The target was a HIT domain-containing protein from Eutetramitia: MSEHHQHGNKPGVSADHLAVNPSDTLFAKFARGELACAKVYEDDDVLCFKDINPQAPVHFLIIPKQVQLGNVHSATENDIQALGKLLYVAGLVAKQENLLDGYRLVINSGIHGQQSINYLHIHMIAGRHMKWPPG

The starting binder was a nanobody, numbered sequentially along its chain: QVQLQESGGGLVQAGGSLRLSCAGSGRTSGIAIMAWFRQAPGKEREFVSSILLEDGKTVYRDSVKGRFTIARDNAANAVYLQMNSLKPEDTAVYYCAAVDAALLKLYWGQGTQVTVSS

Predicted structure:
């Protein structure tokens, strides 16, 4: 376990998680259908599932299935449509789940963003008032 | 942390059945997903089946759907893999795996041999 990188009392997060190849992560296994998860939405390009440690009454994770990116800054121009589909599906899920009172989308990147797994994922958090400022 | 022990492997004729068990010990309260993988000689370890412990939702590799069933035993902190209509190509070492929800980490058992003779 690396030195204390996280804000807010979550023990055990280390930079070692960020060195794992994205294709070898737990989320890659979900994307390939190699582990069960609580699916909310799925198509050929995107998987949305419930976070197993929810931080709000609604807490979903949205991940790409066709590209294996660790983070947003690893993307190239060839990944623009995959990134756009993540946001598009977030909108579809918000309608499907009746989240029209509001939600927050979060991408945690790197140690300061408290990224816990090296596979690009968007948190969708809803069902309560979100705090301001973020973080 | 979590330790997993498989049992129930053995030699069986094609068309037969086996039931594998996986018992967890140590800190099992954080386990969210249990799964079975297998590895045949000279091949990579491959997914067989998984179960989400919260709601019992299951996933299967296509080649085993309809023949294998994963199920849980809450009282024993265990999962089972019922394998019916076994074929020689099901011959492999079968590994139990578990996902710890807090650590987002996959733990492995030591494996149990299944051999299906034609």
């Amino acid at each position: 376990m690396s030195e204390h990188h996280q804000h807010g009392n979550k023990p055990g997060v280390s930079a070692d998680h960020l060195a794992v190849n994205p294709s070898d992560t737990l989320f890659a296994k979900f994307a390939r259908g190699e582990l069960a998860c609580a699916k909310v939405y799925e198509d050929d390009d995107v998987l949305c599932f419930k976070d197993i440690n929810p931080q709000a009454p609604v807490h979903f994770l949205i991940i790409p299935k066709q590209v294996q990116l660790g983070n947003v800054h690893s993307a190239t121009e060839n990944d623009i449509q995959a990134l756009g589909k993540l946001l598009y599906v977030a909108g579809l899920v918000a309608k499907q789940e009746n989240l029209l009172d509001g939600y927050r989308l979060v991408i945690n990147s790197g140690i300061h963003g408290q990224q816990s797994i090296n596979y690009l994922h968007i948190h969708m958090i809803a069902g309560r008032h979100m705090k301001w400022p973020p973080g | 942390q979590v330790q997993l022990q498989e049992s129930g492997g053995g030699l069986v004729q094609a068309g037969g059945s086996l039931r594998l068990s996986c018992a967890g010990s140590g800190r099992t309260s954080g386990i969210a997903i249990m799964a079975w993988f297998r590895q045949a000689p000279g091949k990579e370890r491959e997914f067989v089946s998984s179960i989400l412990l919260e709601d019992g939702k299951t996933v299967y590799r296509d080649s085993v759907k309809g023949r294998f069933t994963i199920a849980r035993d809450n009282a024993a902190n265990a999962v089972y893999l019922q394998m019916n209509s076994l074929k020689p190509e099901d011959t492999a070492v079968y590994y139990c795996a578990a996902v710890d929800a807090a650590l987002l980490k996959l733990y492995w058992g030591q494996g149990t041999q299944v051999t299906v003779s034609s």

The structures were modelled and the outcomes computed, so every effect on binding is a prediction rather than a measurement.

The first mutant combined A35R, L52F and A101S, and predicted binding was sharply reduced. In the starting nanobody, Ala35 grazed target Leu35, Leu52 rested against target Cys37 and Ala38, and Ala101 met target Ile52 while its backbone hydrogen-bonded to Asn53. The mutant had no reliable placement. Arginine and phenylalanine may have crowded the interface, but no single edit could be blamed. The starting design remained the template.

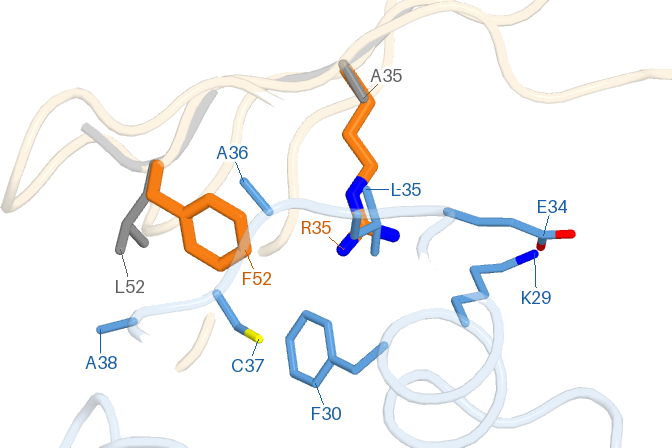
L52F and A35R overlaid on the earlier pose near target Leu35, Cys37 and Ala38, with old side chains gray, new ones orange and target residues blue. Dashes in these pictures mark polar contacts in a single prediction; the text counts only contacts that most of the models share.

With S50K and I51V in CDR2, computed binding went down steeply. Binder Ser50 had touched target Leu35 and hydrogen-bonded to the backbone of Ala36, a residue that binder Ile51 only brushed. No dependable pose emerged, perhaps because lysine was too long to replace a hydroxyl so close to the target's main chain.

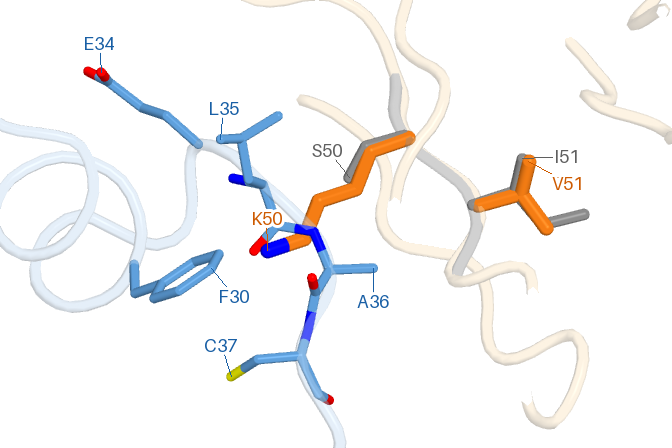
S50K and I51V superposed on the earlier pose beside target Leu35 and Ala36.

V59M and V99I came next, and the modelled interface deteriorated badly. Binder Val59 had lain against target Ala36, and binder Val99 against Leu26 in a target helix. Both edits stayed hydrophobic, so the failure to dock convincingly suggested a problem of size or shape.

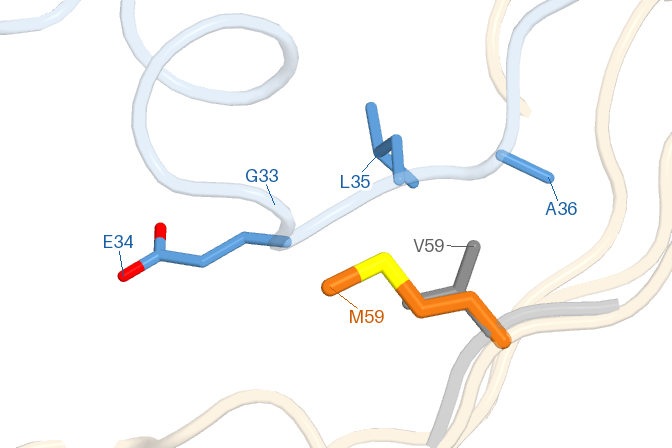
V59M placed on the earlier pose, with target Gly33 through Ala36.

Combining S50G, I51V and A101L greatly reduced predicted binding. Glycine removed the hydroxyl that had bonded to target Ala36, valine shortened a marginal contact residue, and leucine added bulk where binder Ala101 had met target Ile52. With the pose uncertain, their effects could not be separated.

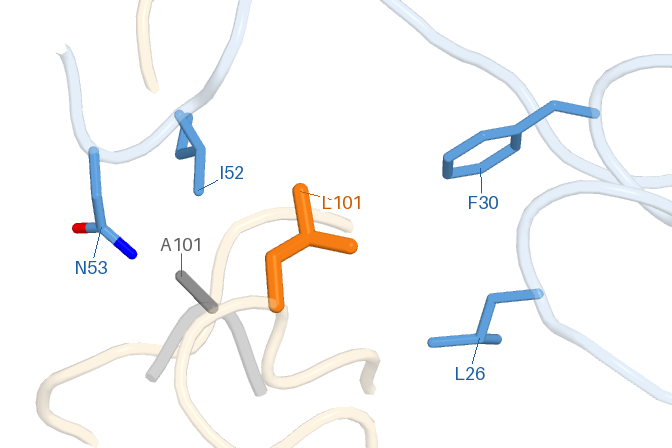
A101L among target Leu26, Phe30, Ile52 and Asn53.

L104M, alone in CDR3, improved the modelled interface. The binder's leucine had only skimmed target Leu26 and Ser116, whereas methionine settled against target Phe27 and Ile117. Its longer, unbranched side chain probably reached hydrophobic surface that leucine could not. This mutant became the template.

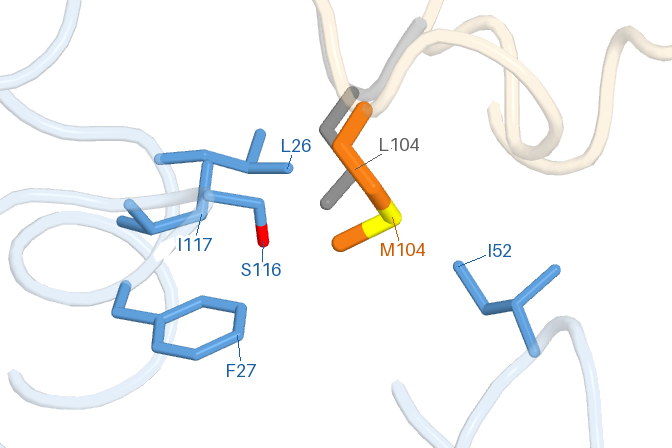
L104M with target Leu26, Phe27, Ser116 and Ile117.

After V59W, computed binding went far down. Valine had sat against the small target Ala36, and with tryptophan there the nanobody found no trustworthy orientation. Because this edit came alone, it was more direct evidence that binder position 59 had little room for bulk.

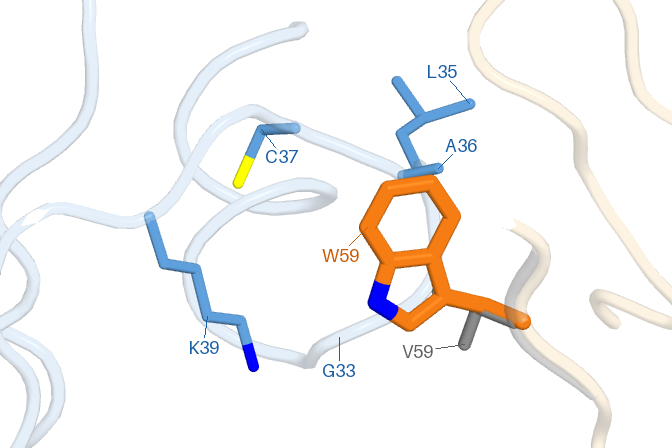
V59W overlaid on the earlier pose near target Leu35, Ala36 and Cys37.

A102P left predicted binding essentially unchanged. Proline, like alanine, made only glancing contact with target Asn53. The nanobody shifted and its Met104 picked up target Leu26, but this brought no clear advantage and the template was kept.

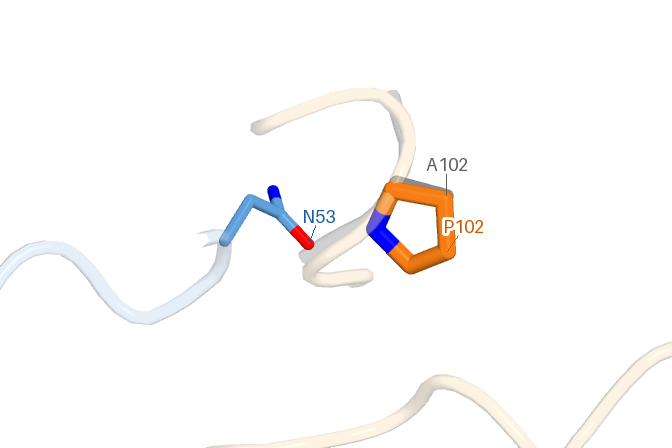
A102P beside target Asn53.

The pair V59K and A102W made the modelled interface deteriorate severely. Lysine put a long, charged side chain where valine had covered target Ala36, and tryptophan put a large ring near target Asn53. Either might have disturbed docking, and the complex was too uncertain to tell which.

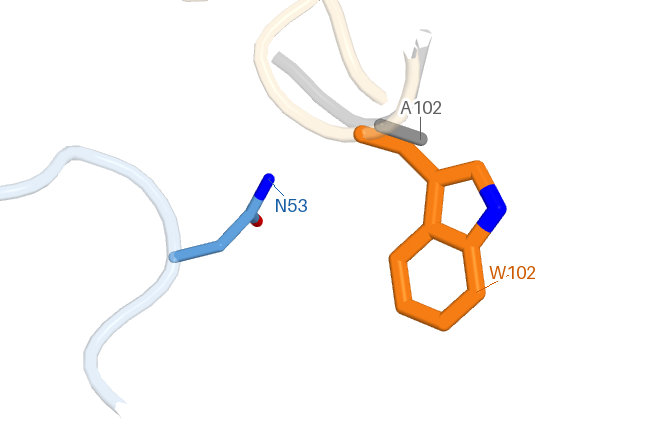
A102W superposed on the earlier pose next to target Asn53.

With L52Y, predicted binding was heavily reduced. In the template, binder Leu52 nestled against target Ala36, Cys37 and Ala38, while the tyrosine mutant had no well-defined pose. A rigid aromatic ring apparently could not follow this loop as leucine did.

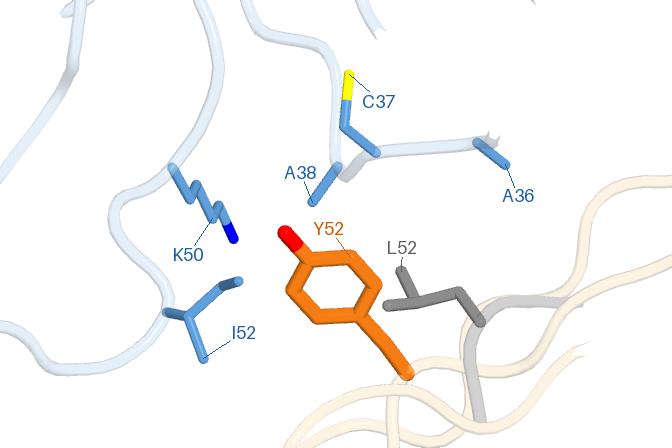
L52Y with target Ala36, Cys37, Ala38 and Lys50.

When D55G was paired with A102P, computed binding went up. Binder residue 55 had no persistent target contact before or after, and Pro102 still only brushed target Asn53. The pose moved, however: binder Ser50 gained a hydrogen bond to the backbone of target Glu34, and binder Met104 reached target Leu26. Since A102P alone had been neutral, D55G seemed to matter, by itself or with the proline, possibly by letting CDR2 bend more freely. Both edits entered the template.

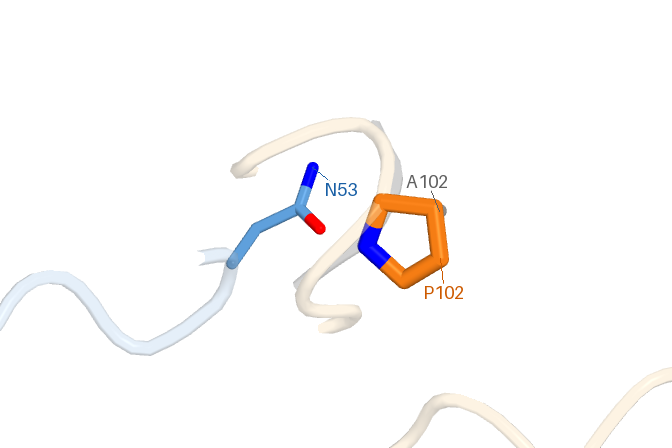
A102P and the neighbouring target Asn53.

A mutant carrying A32P, I51L and L52V showed reduced predicted binding. Binder Pro32 lost alanine's contact with target Ile52, binder Leu51 drifted off the target, and binder Val52 kept only a light touch on Ala36 of the target loop. As the nanobody shifted, its Ile33 left target Phe30, and its Ser50 and Val59 lost their hold on Ala36. The whole grip on this region seemed to loosen.

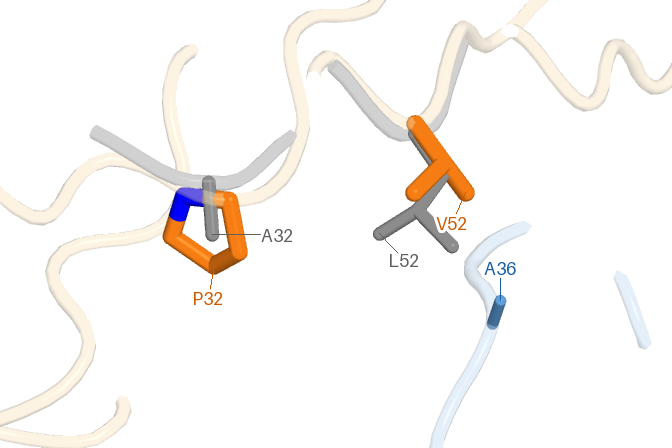
L52V and A32P near target Ala36, with the old binder overlaid on the new pose.

I51H, V99D and L106K together sent computed binding down sharply. Binder Val99 had contacted target Leu26 and Leu35, a poor setting for aspartate, and binder Leu106 had lain along target Lys29, where another lysine risked repulsion. Histidine replaced a residue that hardly met the target. The charges were plausible culprits, though there was no credible pose in which to check.

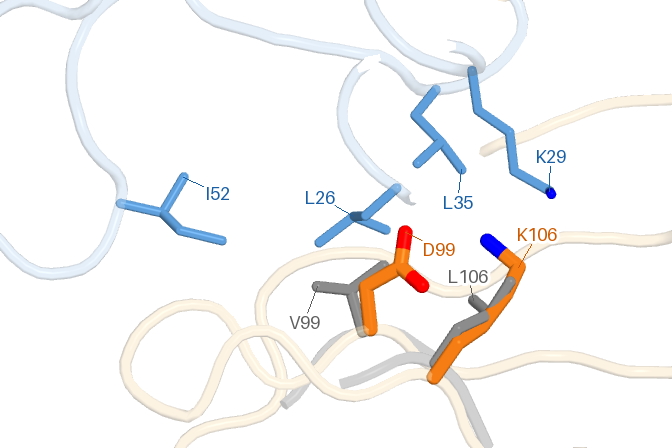
V99D and L106K placed on the earlier pose among target Leu26, Lys29 and Leu35.

On introducing L52I, the modelled interface deteriorated greatly. Isoleucine retained target Ala36 and Cys37 but lost Ala38. Binder Ile33 and Val99 also came away from target Leu35, and binder Ser50 lost its bond to target Glu34. Since the side chains are isomers, the position appeared to need leucine's particular shape as well as its hydrophobicity.

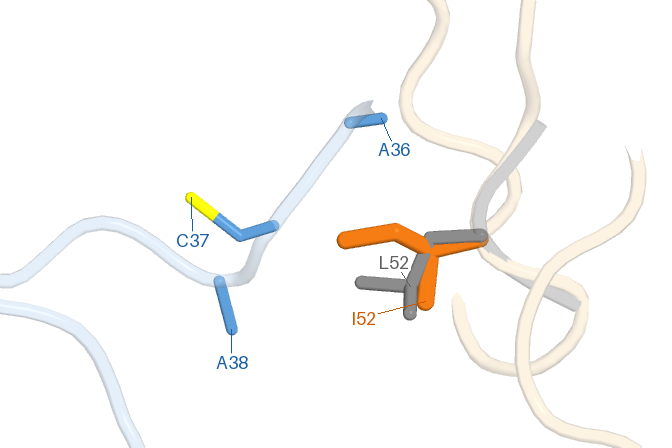
L52I against target Ala36, Cys37 and Ala38.

For A32I with A101L, predicted binding was strongly reduced. Binder Ile32 scarcely reached target Ile52, while binder Leu101 kept that contact and added target Phe30. In the shifted pose, the backbone of binder Pro102 bonded to target Asn53. But binder Ile33 lost target Phe30, binder Leu52 lost Cys37, and binder Ser50 lost its bond to Ala36. The new contacts seemed to displace more valuable ones.

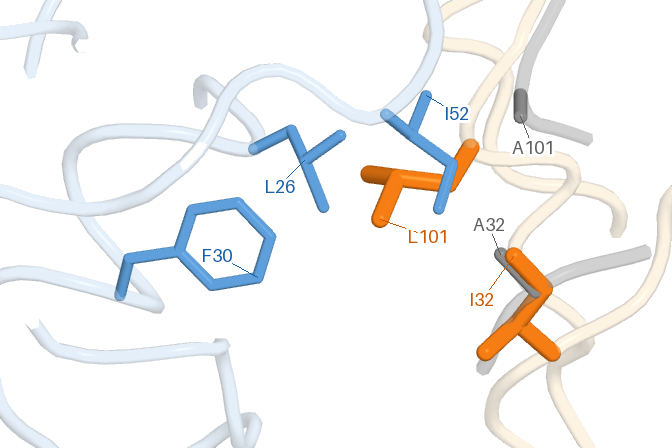
A101L and A32I with target Leu26, Phe30 and Ile52.

The next mutant carried V59L, V99I and M104Q, and computed binding went down a long way. It enlarged the valines facing target Ala36, Leu26 and Leu35, and put a polar amide where binder Met104 had touched target Leu26, Phe27 and Ile52. Crowding or lost hydrophobic contact could each explain why no convincing complex formed.

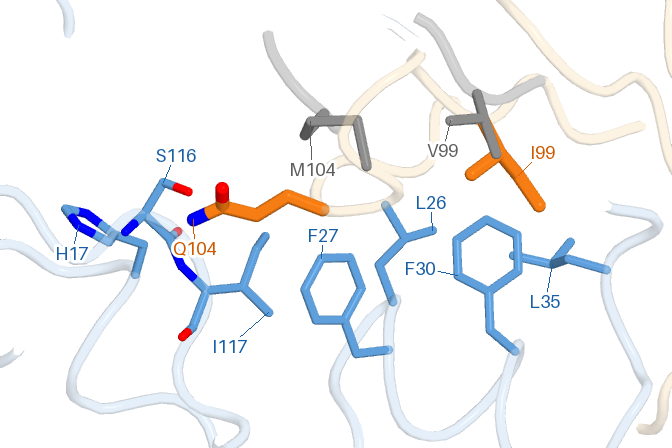
M104Q and V99I overlaid on the earlier pose near target Leu26, Phe27 and Leu35.

With I51L alone, predicted binding was about the same, and the edit was not kept. Either side chain just grazed target Ala36, and binder Ala32 lost target Ile52 at no evident cost. This suggested that the earlier decline with A32P, I51L and L52V owed more to the other two edits.

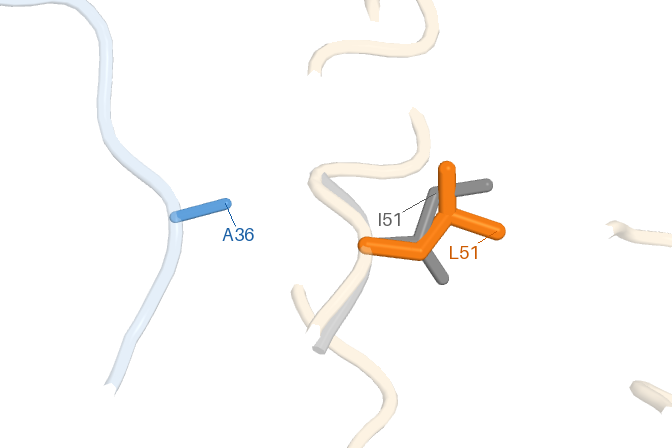
I51L next to target Ala36.

I33M, S50N and V99I caused a large deterioration of the modelled interface. Binder Ile33 and Val99 had together covered target Leu26, Phe30 and Leu35, while binder Ser50 bonded to the backbone of target Glu34 and Ala36. Longer or bulkier replacements may have overfilled this region, but the mutant could not be placed reliably.

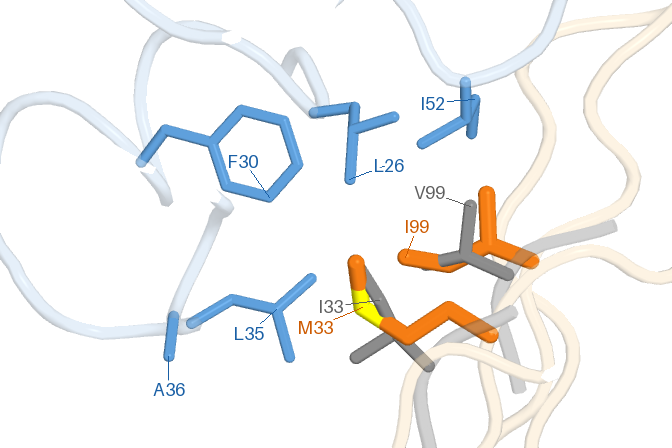
V99I and I33M among target Leu26, Phe30 and Leu35.

With M34F, G56D and K57I, predicted binding was improved. Binder Lys57 had sat near the like-charged target Lys39, and isoleucine removed that pairing while making contact with target Ala38. This was the most visible explanation, though not isolated: binder residues 34 and 56 made no lasting target contact before or after, but could have acted indirectly. Binder Met104 also gained target Met1, while binder Ala32 lost target Ile52. All three edits were kept.

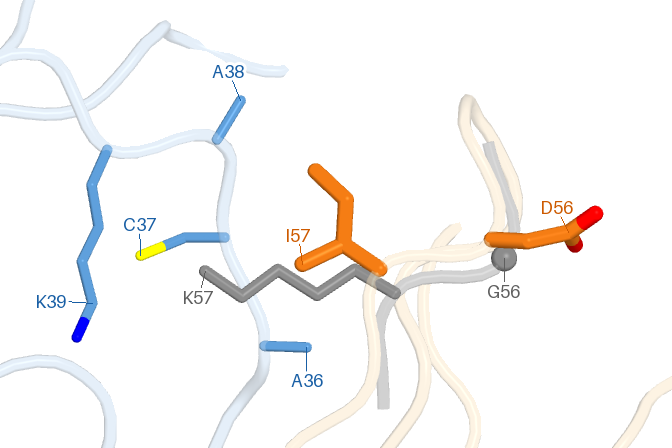
K57I and G56D near target Ala38 and Lys39.

That mutant was the best overall, carrying M34F, D55G, G56D, K57I, A102P and L104M, with a confidently modelled interface and predicted binding far better than at the start: QVQLQESGGGLVQAGGSLRLSCAGSGRTSGIAIFAWFRQAPGKEREFVSSILLEGDITVYRDSVKGRFTIARDNAANAVYLQMNSLKPEDTAVYYCAAVDAPLMKLYWGQGTQVTVSS

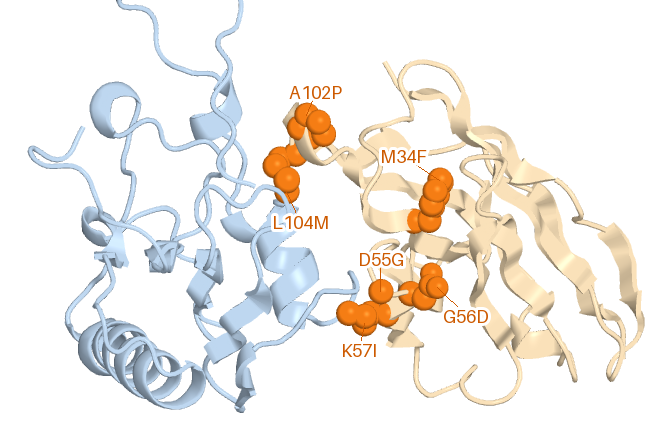
The whole final complex, with the target pale blue, the binder pale orange and side chains that differ from the start as orange spheres.

Against this target, the predictions favored a close, largely aliphatic fit over helical Leu26, Lys29 and Phe30 and the loop from Glu34 to Ala38. On the binder, that loop was best served by a small hydrogen-bonding serine at 50, leucine specifically at 52 and compact valine at 59, with Phe47 alongside and a nonpolar residue rather than lysine at 57. Binder Ile33, Val99 and Leu106 covered the helix, and small Ala101 sat by target Ile52 and Asn53, although these positions were only edited in combinations. Binder position 104 benefited from methionine's flexible, hydrophobic reach, and glycine at 55 with proline at 102 seemed to help indirectly. The predictions argued against aromatic or beta-branched residues at 52 and bulk at 59 and, less directly, against losing the hydroxyl at 50, enlarging 99 or 101, or bringing charge into the hydrophobic patch.